The target is a VOC domain-containing protein: MNIIVTSIFVQDQDKALDFYTNTLGFVKKHDVPSGAYRWITVVSPEAQEGTELLLEPNEHPAAKEYQKKLFADGIPVTMFGVPDIQEEYQRLINQGVRFTMKPTKTGDITIAVFDDTCGNLIQIIEQQ

The starting binder is a nanobody, numbered sequentially along its chain: EVQLVESGGGLVQPGGSLTLSCAASGFDLKGFKMAWYRQAPGKKRELVAGITSNGITKYMDSVKGRFTISRDNAKNSVYLQMNSLRAEDTAVYYCATSALVLGSGSFSESLMNLWGQGTLVTVSS

Backbone model:
């Protein structure tokens, strides 16, 4: 059993695609019509045959409530790895990304949290 | 330097009370889940209580109603109020945190990556 697709809910798929590609640097892999919405996935540029992140519409009322409550409680919905978190932080704040937690070292790991503008908080962790 | 420092341990009689404190330095405690563990002589270390970044608490069954975990992010500290203490509560108490802020309510020991040195609580006549 392999993880091939995982998803996050987004408030607006066009806005999410723009943020996840042009701001975060992911690559769009699929973008196909699916009823009133689209099947949109992105991948890491370094692993384009790897696990896909689905930018899923938050149309279901439970999804809207889930996003709203986790966001209000400051709970991130997913985590991404970065090679240099201070460099990534500086790049993202220069593009206007709002961080709710600036790079913070605890033990041997460093993390940060930012607002994806799509209803989610995202954690990043420094990986060597 | 990033560290957690426990204080408030000591000798107390059965039925007595203690307040343990855990002070974080070198980072902001805000956004982190925190937990208290204890280890009695010859026993495995066990979760006593945990608190999420937004204040949701979890307790082991034997301490429910007697112990209260709380946090004060302005003082960068977590507390364990221990009431109605019993001899079986005698242990070294540790505070711990995880840099993994994802998912509320998980306090698995293997996820904790920063630990304090511990404070001894002895409950004896």
């Amino acid at each position: 059993m392999n993880i091939i697709v995982t998803s996050i809910f987004v408030q607006d798929q066009d806005k999410a695609l723009d943020f996840y590609t042009n701001t975060l640097g992911f690559v769009k892999k699929h973008d196909v019509p699916s009823g009133a919405y689209r099947w949109i996935t992105v991948v890491s540029p370094e692993a384009q045959e790897g696990t896909e992140l689905l930018l899923e519409p938050n149309e279901h009322p439970a999804a809207k409530e889930y996003q709203k409550k986790l966001f209000a409680d400051g709970i991130p919905v997913t985590m991404f790895g970065v090679p240099d978190i201070q460099e990534e932080y500086q790049r993202l704040i220069n593009q206007g990304v709002r961080f709710t937690m600036k790079p913070t070292k605890t033990g041997d790991i460093t993390i940060a949290v930012f607002d994806d503008t799509c209803g989610n908080l995202i954690q990043i962790i420094e990986q060597q | 330097e990033v560290q957690l420092v426990e204080s408030g341990g000591g000798l107390v009689q059965p039925g007595g009370s203690l307040t343990l404190s855990c002070a974080a330095s070198g980072f902001d405690l805000k956004g982190f889940k925190m937990a208290w563990y204890r280890q009695a002589p010859g026993k495995k270390r066990e979760l006593v209580a945990g608190i999420t970044s937004n204040g949701i608490t979890k307790y082991m069954d034997s301490v429910k109603g007697r112990f209260t975990i709380s946090r004060d992010n302005a003082k960068n500290s977590v507390y364990l109020q221990m009431n109605s203490l019993r001899a079986e509560d005698t242990a070294v108490y540790y505070c711990a945190t995880s840099a993994l802020v994802l998912g509320s309510g998980s306090f698995s020991e293997s996820l904790m990556n920063l630990w304090g040195q511990g404070t001894l609580v002895t409950v004896s006549s």

Nothing here has been measured: all structures and all effects on binding are a model's predictions.

The first mutant combines N54I in the binder's CDR2 loop with G103L in CDR3. The starting design, our baseline, has no reliable position on the target, so we cannot say what Asn54 or Gly103 touches. For binding to the target, the pair is predicted to be detrimental. The mutant cannot be placed reliably either, which leaves no contacts to explain the result.

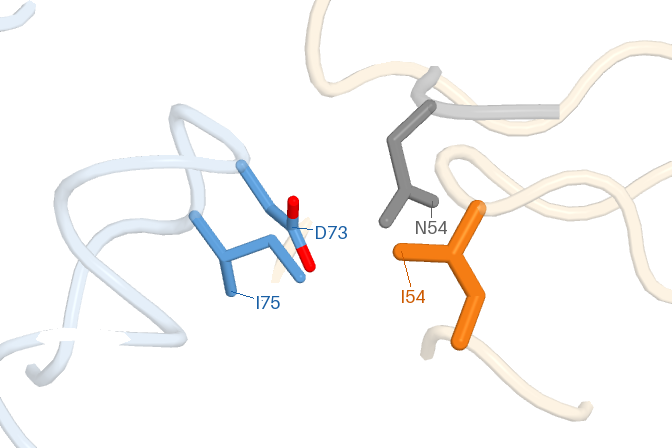
Close-up of N54I near target Asp73 and Ile75, with the old side chain in gray, the new one in orange and target residues in blue. Here and below, any dashes link polar atoms that lie close in one sampled model; the text follows the consensus of the predictions, so the two can differ.

Next come F32I in CDR1 and A99M and L100G in CDR3, again at positions with no known partners. This variant of the binder loses predicted affinity. It removes an aromatic ring, lengthens a small side chain and deletes a hydrophobic one, but its placement is too uncertain to show which change matters.

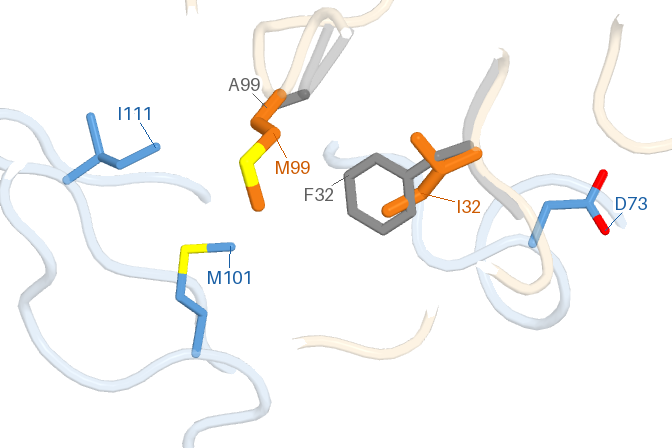
A99M and F32I with target Asp73, Met101 and Ile111, the old binder laid onto the new pose.

F32L, A99K and G103Y replace three binder residues whose contacts are likewise undefined. The mutant is expected to associate less readily than the baseline. Lysine adds a positive charge and tyrosine adds bulk, though without a trustworthy complex we cannot blame either.

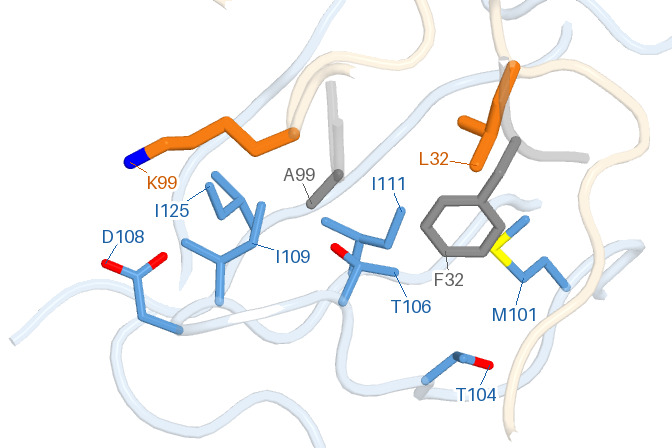
A99K and F32L among target residues including Met101, Thr106, Asp108 and Ile111.

N54I now appears with A99G and N113S, which each shorten a CDR3 residue of unknown role. Bearing these substitutions, the binder is predicted to bind the target less strongly. Its orientation remains unresolved, and so does the cause.

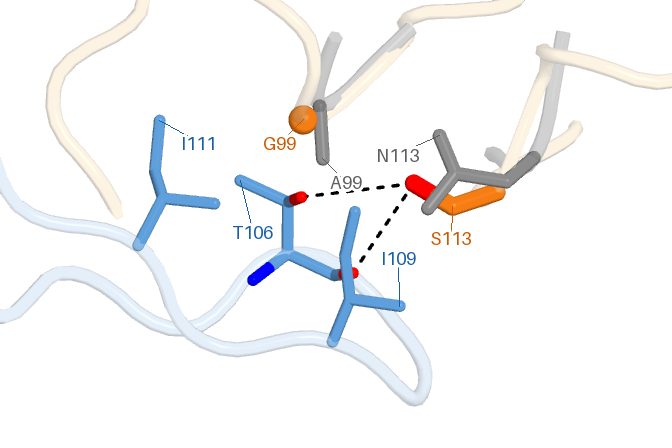
A99G and N113S beside target Thr106, Ile109 and Ile111.

S53Y, L102S and N113V make two binder positions more hydrophobic and one more polar, still with no baseline contacts to consult. The computed effect on binding is a reduction. No dependable interface emerges to account for it, and the starting design remains the baseline.

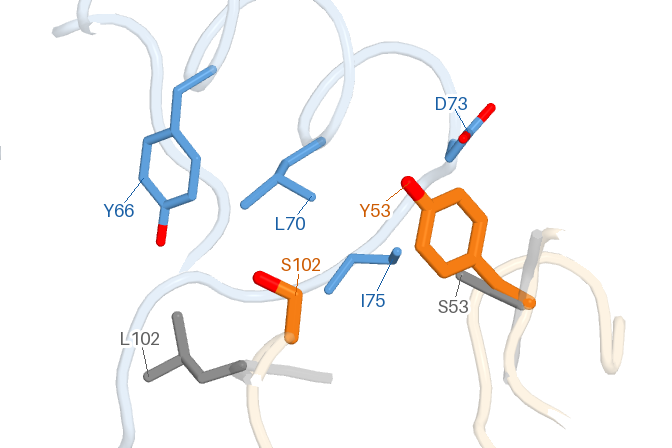
L102S and S53Y with target Tyr66, Leu70, Asp73 and Ile75, the old binder laid onto the new pose.

F32E exchanges an aromatic ring for an acid, and L102M a branched side chain for a more flexible one. Neither old residue has an assignable partner. The combination is modelled as detrimental to binding. Burying a charge is generally costly, but we cannot tell whether binder Glu32 is buried.

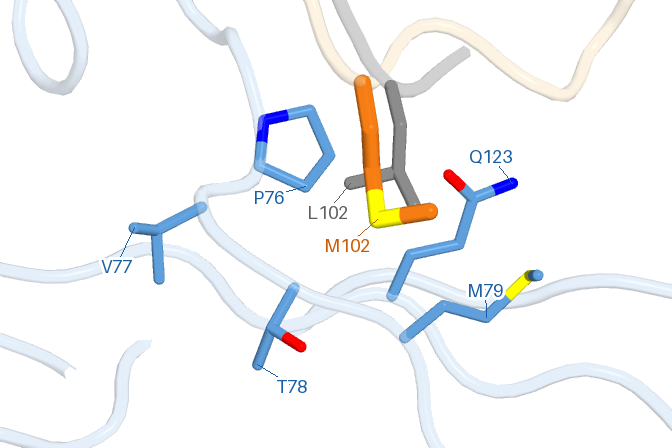
L102M alongside target Pro76, Val77, Thr78, Met79 and Gln123.

Consider G31H, N54I and V101L, one substitution in each CDR, all replacing residues without established contacts. This variant gains a great deal of predicted affinity and becomes the baseline, carrying all three substitutions forward.

The binder now has a well-defined position. Its His31 rests against target Met101, and its Ile54 against target Asp73. Binder Leu101 sits among target Pro76, Met101, Ile111 and Gln123, and its backbone forms a hydrogen bond to that glutamine. Leucine reaches one carbon farther than valine, so it plausibly fills this largely nonpolar hollow better. No substitution is isolated, however, and N54I has already appeared in two poorer mutants.

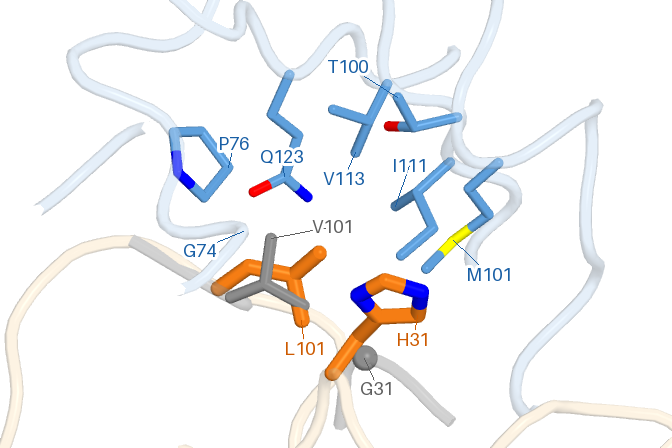
V101L and G31H with target residues including Pro76, Met101, Ile111 and Gln123.

On this baseline we examine F32M, S53G and L114F. Binder Phe32 lies against target Met101, Thr106 and Ile111, while Ser53 grazes target Ile75 and Leu114 meets target Gly107. The mutant is predicted to associate far less readily, and its position on the target becomes uncertain. Methionine may be a poor replacement for a broad, rigid ring, although the other substitutions could also be responsible.

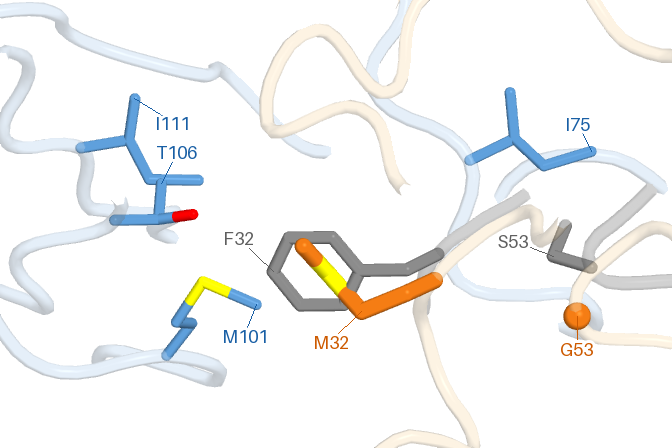
F32M and S53G near target Ile75, Met101, Thr106 and Ile111.

H31V and N113L each turn a polar binder residue into an aliphatic one. His31 touches target Met101, while Asn113 contacts target Ile109 and hydrogen-bonds to both the backbone and side chain of target Thr106. With this pair, the binder is expected to bind much less strongly. No clear binding mode survives. Leucine's side chain cannot form hydrogen bonds, which likely contributes to the loss.

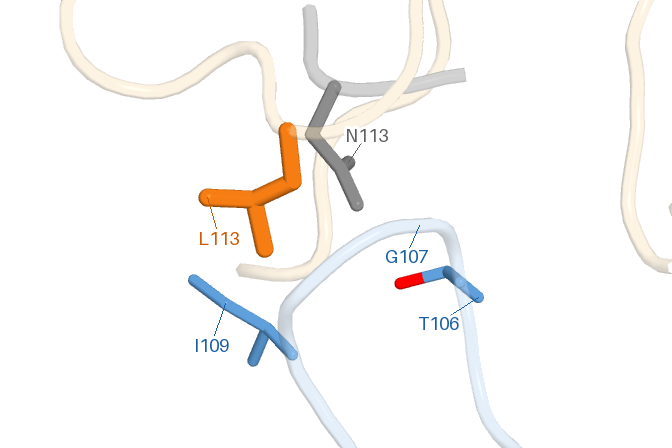
N113L beside target Thr106, Gly107 and Ile109.

L100I and G103P both fall in CDR3. Binder Leu100 contacts target Met79, whereas Gly103 has no consistent partner. Judged against the baseline, the predicted effect on binding is a large improvement, and both substitutions join the baseline.

Binder Ile100 keeps the contact with target Met79, and Pro103 reaches target Leu70, on a helix, and Ile75, in a loop. The unchanged binder Leu102 also picks up target Pro76. Proline offers a nonpolar ring and restricts the backbone, so it may both cover this hydrophobic patch and steady CDR3. Isoleucine, branched close to the backbone, could help shape the loop too, and we cannot divide the credit.

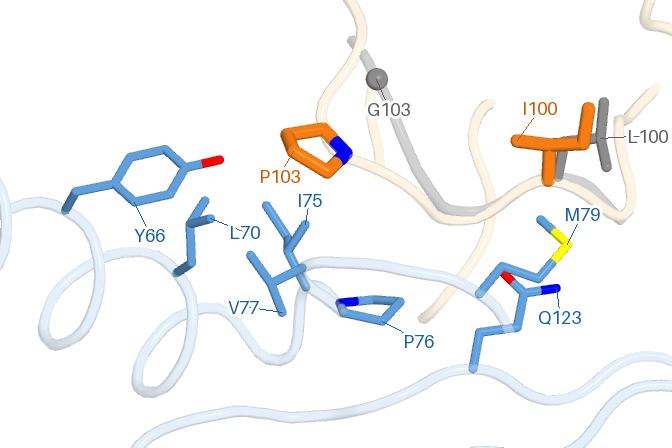
G103P and L100I with target residues including Leu70, Ile75, Pro76 and Met79.

Now take I54F, I100F and L101E. Binder Ile54 touches target Asp73, Ile100 touches target Met79, and Leu101 occupies the hollow by target Pro76 and Ile111. For binding, the set is computed to be severely detrimental. The complex is no longer well defined. A carboxylate would give up favorable contact with water to enter that hollow, and the two new rings may crowd their neighbors.

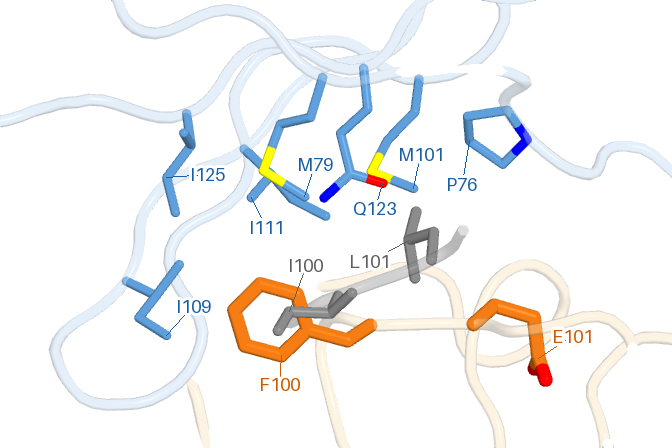
L101E and I100F among target residues including Pro76, Met79, Ile111 and Gln123.

F32R, I54V and A99E alter all three loops. Binder Phe32 covers target Met101, Thr106 and Ile111, and Ile54 meets target Asp73. Binder Ala99 nestles against target Ile109 and Ile111, with its backbone hydrogen-bonded to target Gln123. The variant loses much of its predicted affinity and has no settled orientation. The likely difficulty is that two charged side chains arrive on a mostly hydrophobic surface.

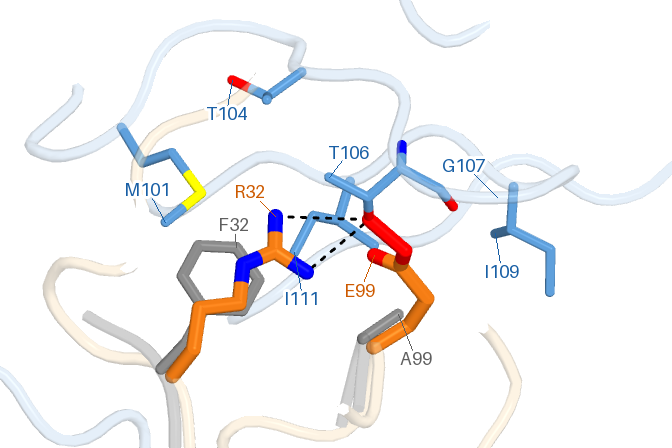
A99E and F32R near target residues including Met101, Thr106, Ile109 and Ile111.

The next mutant carries H31M, S53F and L101W. In the baseline, binder His31 and Leu101 share target Met101, and Ser53 only brushes target Ile75. In the model, this mutant associates far less readily. Its contacts cannot be assigned, but tryptophan may be too large for the space leucine fills, and the other two changes may add to the cost.

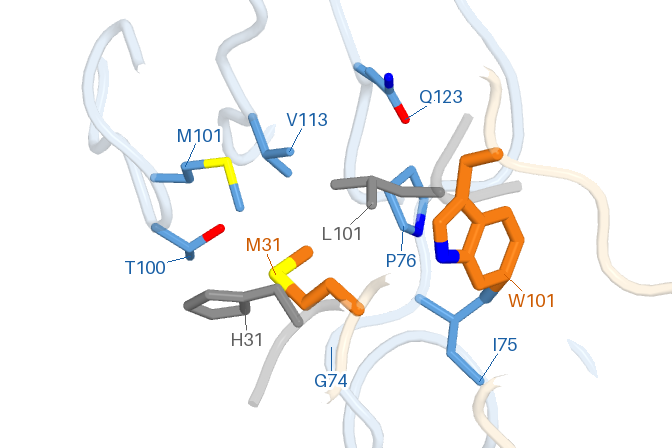
L101W and H31M with target residues including Pro76, Met101, Val113 and Gln123.

L101M and L102G change adjacent binder leucines. The first fills the hollow beside target Gln123, and the second lies across target Pro76, Thr78 and Met79. So substituted, the binder is predicted to hold the target much more weakly, and it cannot be placed with confidence. Glycine removes a whole side chain's packing and loosens the backbone, which could explain the loss even if methionine were tolerated.

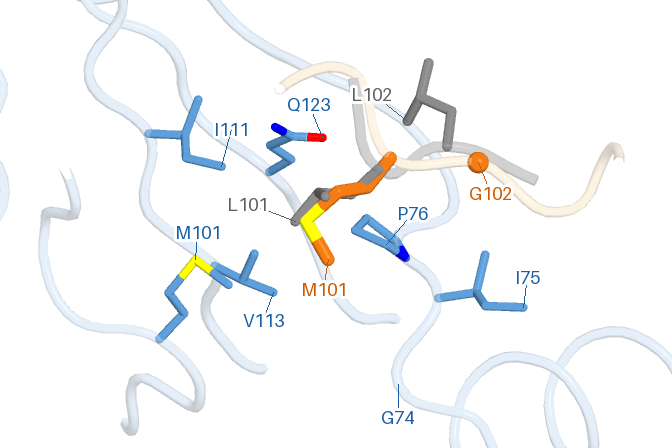
L101M and L102G beside target residues including Pro76, Met101, Ile111 and Gln123.

F27I, L101P and L114V involve one central and two peripheral binder residues. Leu101 engages target Gln123 through both packing and its backbone, while Phe27 and Leu114 just skim target Thr104 and Gly107, respectively. The modelled effect on binding is a large reduction, with no reliable complex. Proline lacks a backbone NH and has less reach than leucine, so it may disturb both hydrogen bonding and packing here.

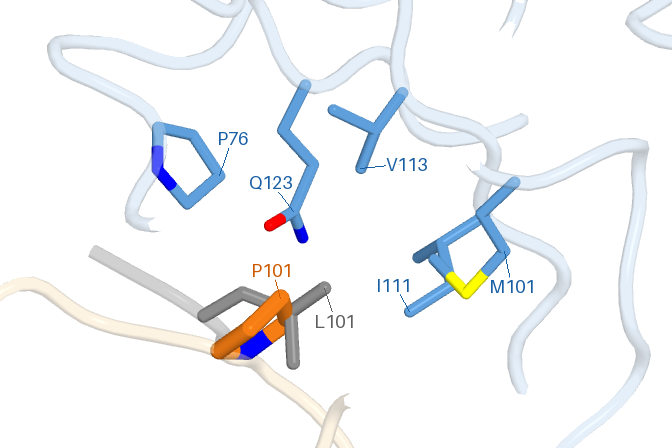
L101P with target Pro76, Met101, Ile111, Val113 and Gln123.

H31W and S53F come with L101V, which restores the starting valine. The residues replaced are again the binder's His31 on target Met101, Ser53 near target Ile75, and Leu101 in its hollow. The trio is predicted to be strongly detrimental, and the defined interface disappears. This fits the idea that valine is too short, though two added aromatic side chains prevent a clean test.

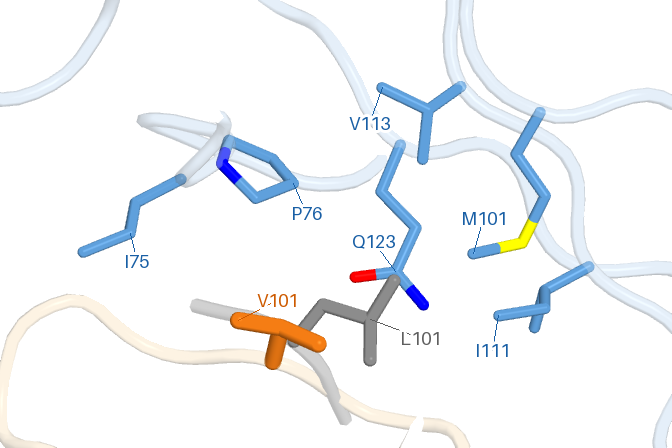
L101V among target residues including Pro76, Met101, Ile111 and Gln123.

H31L and A99M replace the binder histidine on target Met101 and the alanine against target Ile109 and Ile111. The variant's computed affinity falls sharply, and its placement becomes doubtful. There may be little room beyond alanine's methyl group. Equally, every mutant that replaces His31 has fared badly, so either substitution could be at fault.

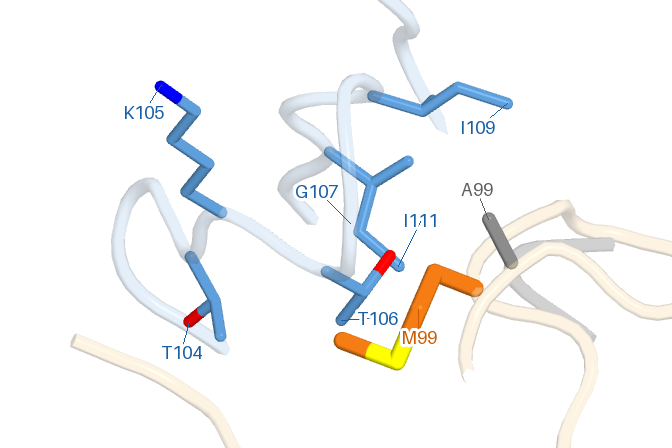
A99M with target residues including Thr106, Ile109 and Ile111, the variant laid onto the earlier design's pose.

Another mutant combines I54L, P103F and N113S. Binder Ile54 touches target Asp73, Pro103 spans target Leu70 and Ile75, and Asn113 contacts target Ile109 while hydrogen-bonding to the backbone of target Thr106. The mutant is expected to associate less readily than the baseline.

Here the interface stays defined. Binder Leu54 touches target Asp73 and Ile75, Ser113 hydrogen-bonds to the backbone and side chain of target Thr106, and Leu114 gains contact with that threonine. However, binder Phe103 keeps only target Ile75, and Ser113 no longer reaches target Ile109. The lost packing, perhaps together with the loss of proline's rigidity, seems to outweigh the new contacts.

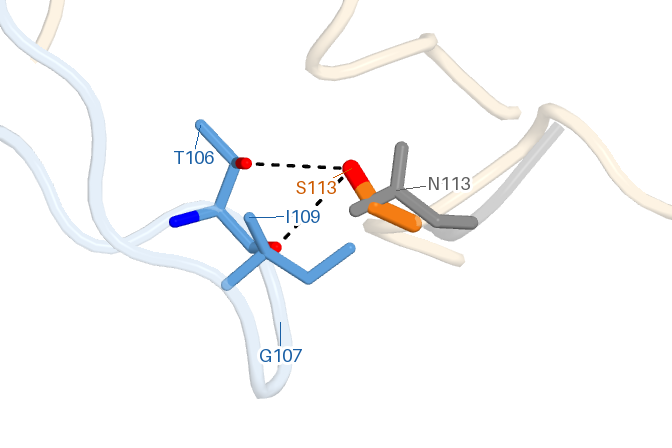
N113S beside target Thr106, Gly107 and Ile109.

The best design overall carries G31H, N54I, L100I, V101L and G103P. It is predicted to bind far better than the start, through a confidently modelled interface.

Its sequence is: EVQLVESGGGLVQPGGSLTLSCAASGFDLKHFKMAWYRQAPGKKRELVAGITSIGITKYMDSVKGRFTISRDNAKNSVYLQMNSLRAEDTAVYYCATSAILLPSGSFSESLMNLWGQGTLVTVSS

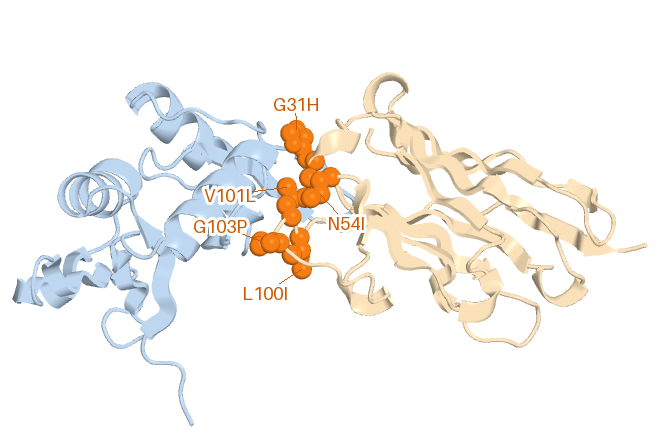
The whole final complex, with the target in pale blue, the binder in pale orange and the side chains that differ from the start as orange spheres.

What does this target want from a binder? The predictions favor a closely fitted, hydrophobic CDR3. On the binder, that means a small Ala99 against target Ile109 and Ile111, a branched Ile100 on target Met79, and Leu101 in the hollow formed by target Pro76, Met101, Ile111 and Gln123. Binder Leu102 extends the packing across target Pro76, Thr78 and Met79, and a compact, rigid Pro103 covers target Leu70 and Ile75. Backbone hydrogen bonds from binder positions 99 and 101 tie this stretch to target Gln123.

Around that core, the predictions favor the rings of binder His31 and Phe32 on target Met101, and a polar Asn113 that reaches both the backbone of target Thr106 and target Ile109. Binder Ile54 on target Asp73 and framework Val2 on target Lys105 complete the interface.

The models disfavor charges at binder positions 32, 99 and 101, long side chains at 99, glycine at 102, and replacements for His31, Phe32, Leu101 or Asn113. Because every mutant changes several residues, these preferences are inferences from combinations. Together they point to nonpolar side chains sized to their sites, on a loop that keeps its hydrogen bonds to the target.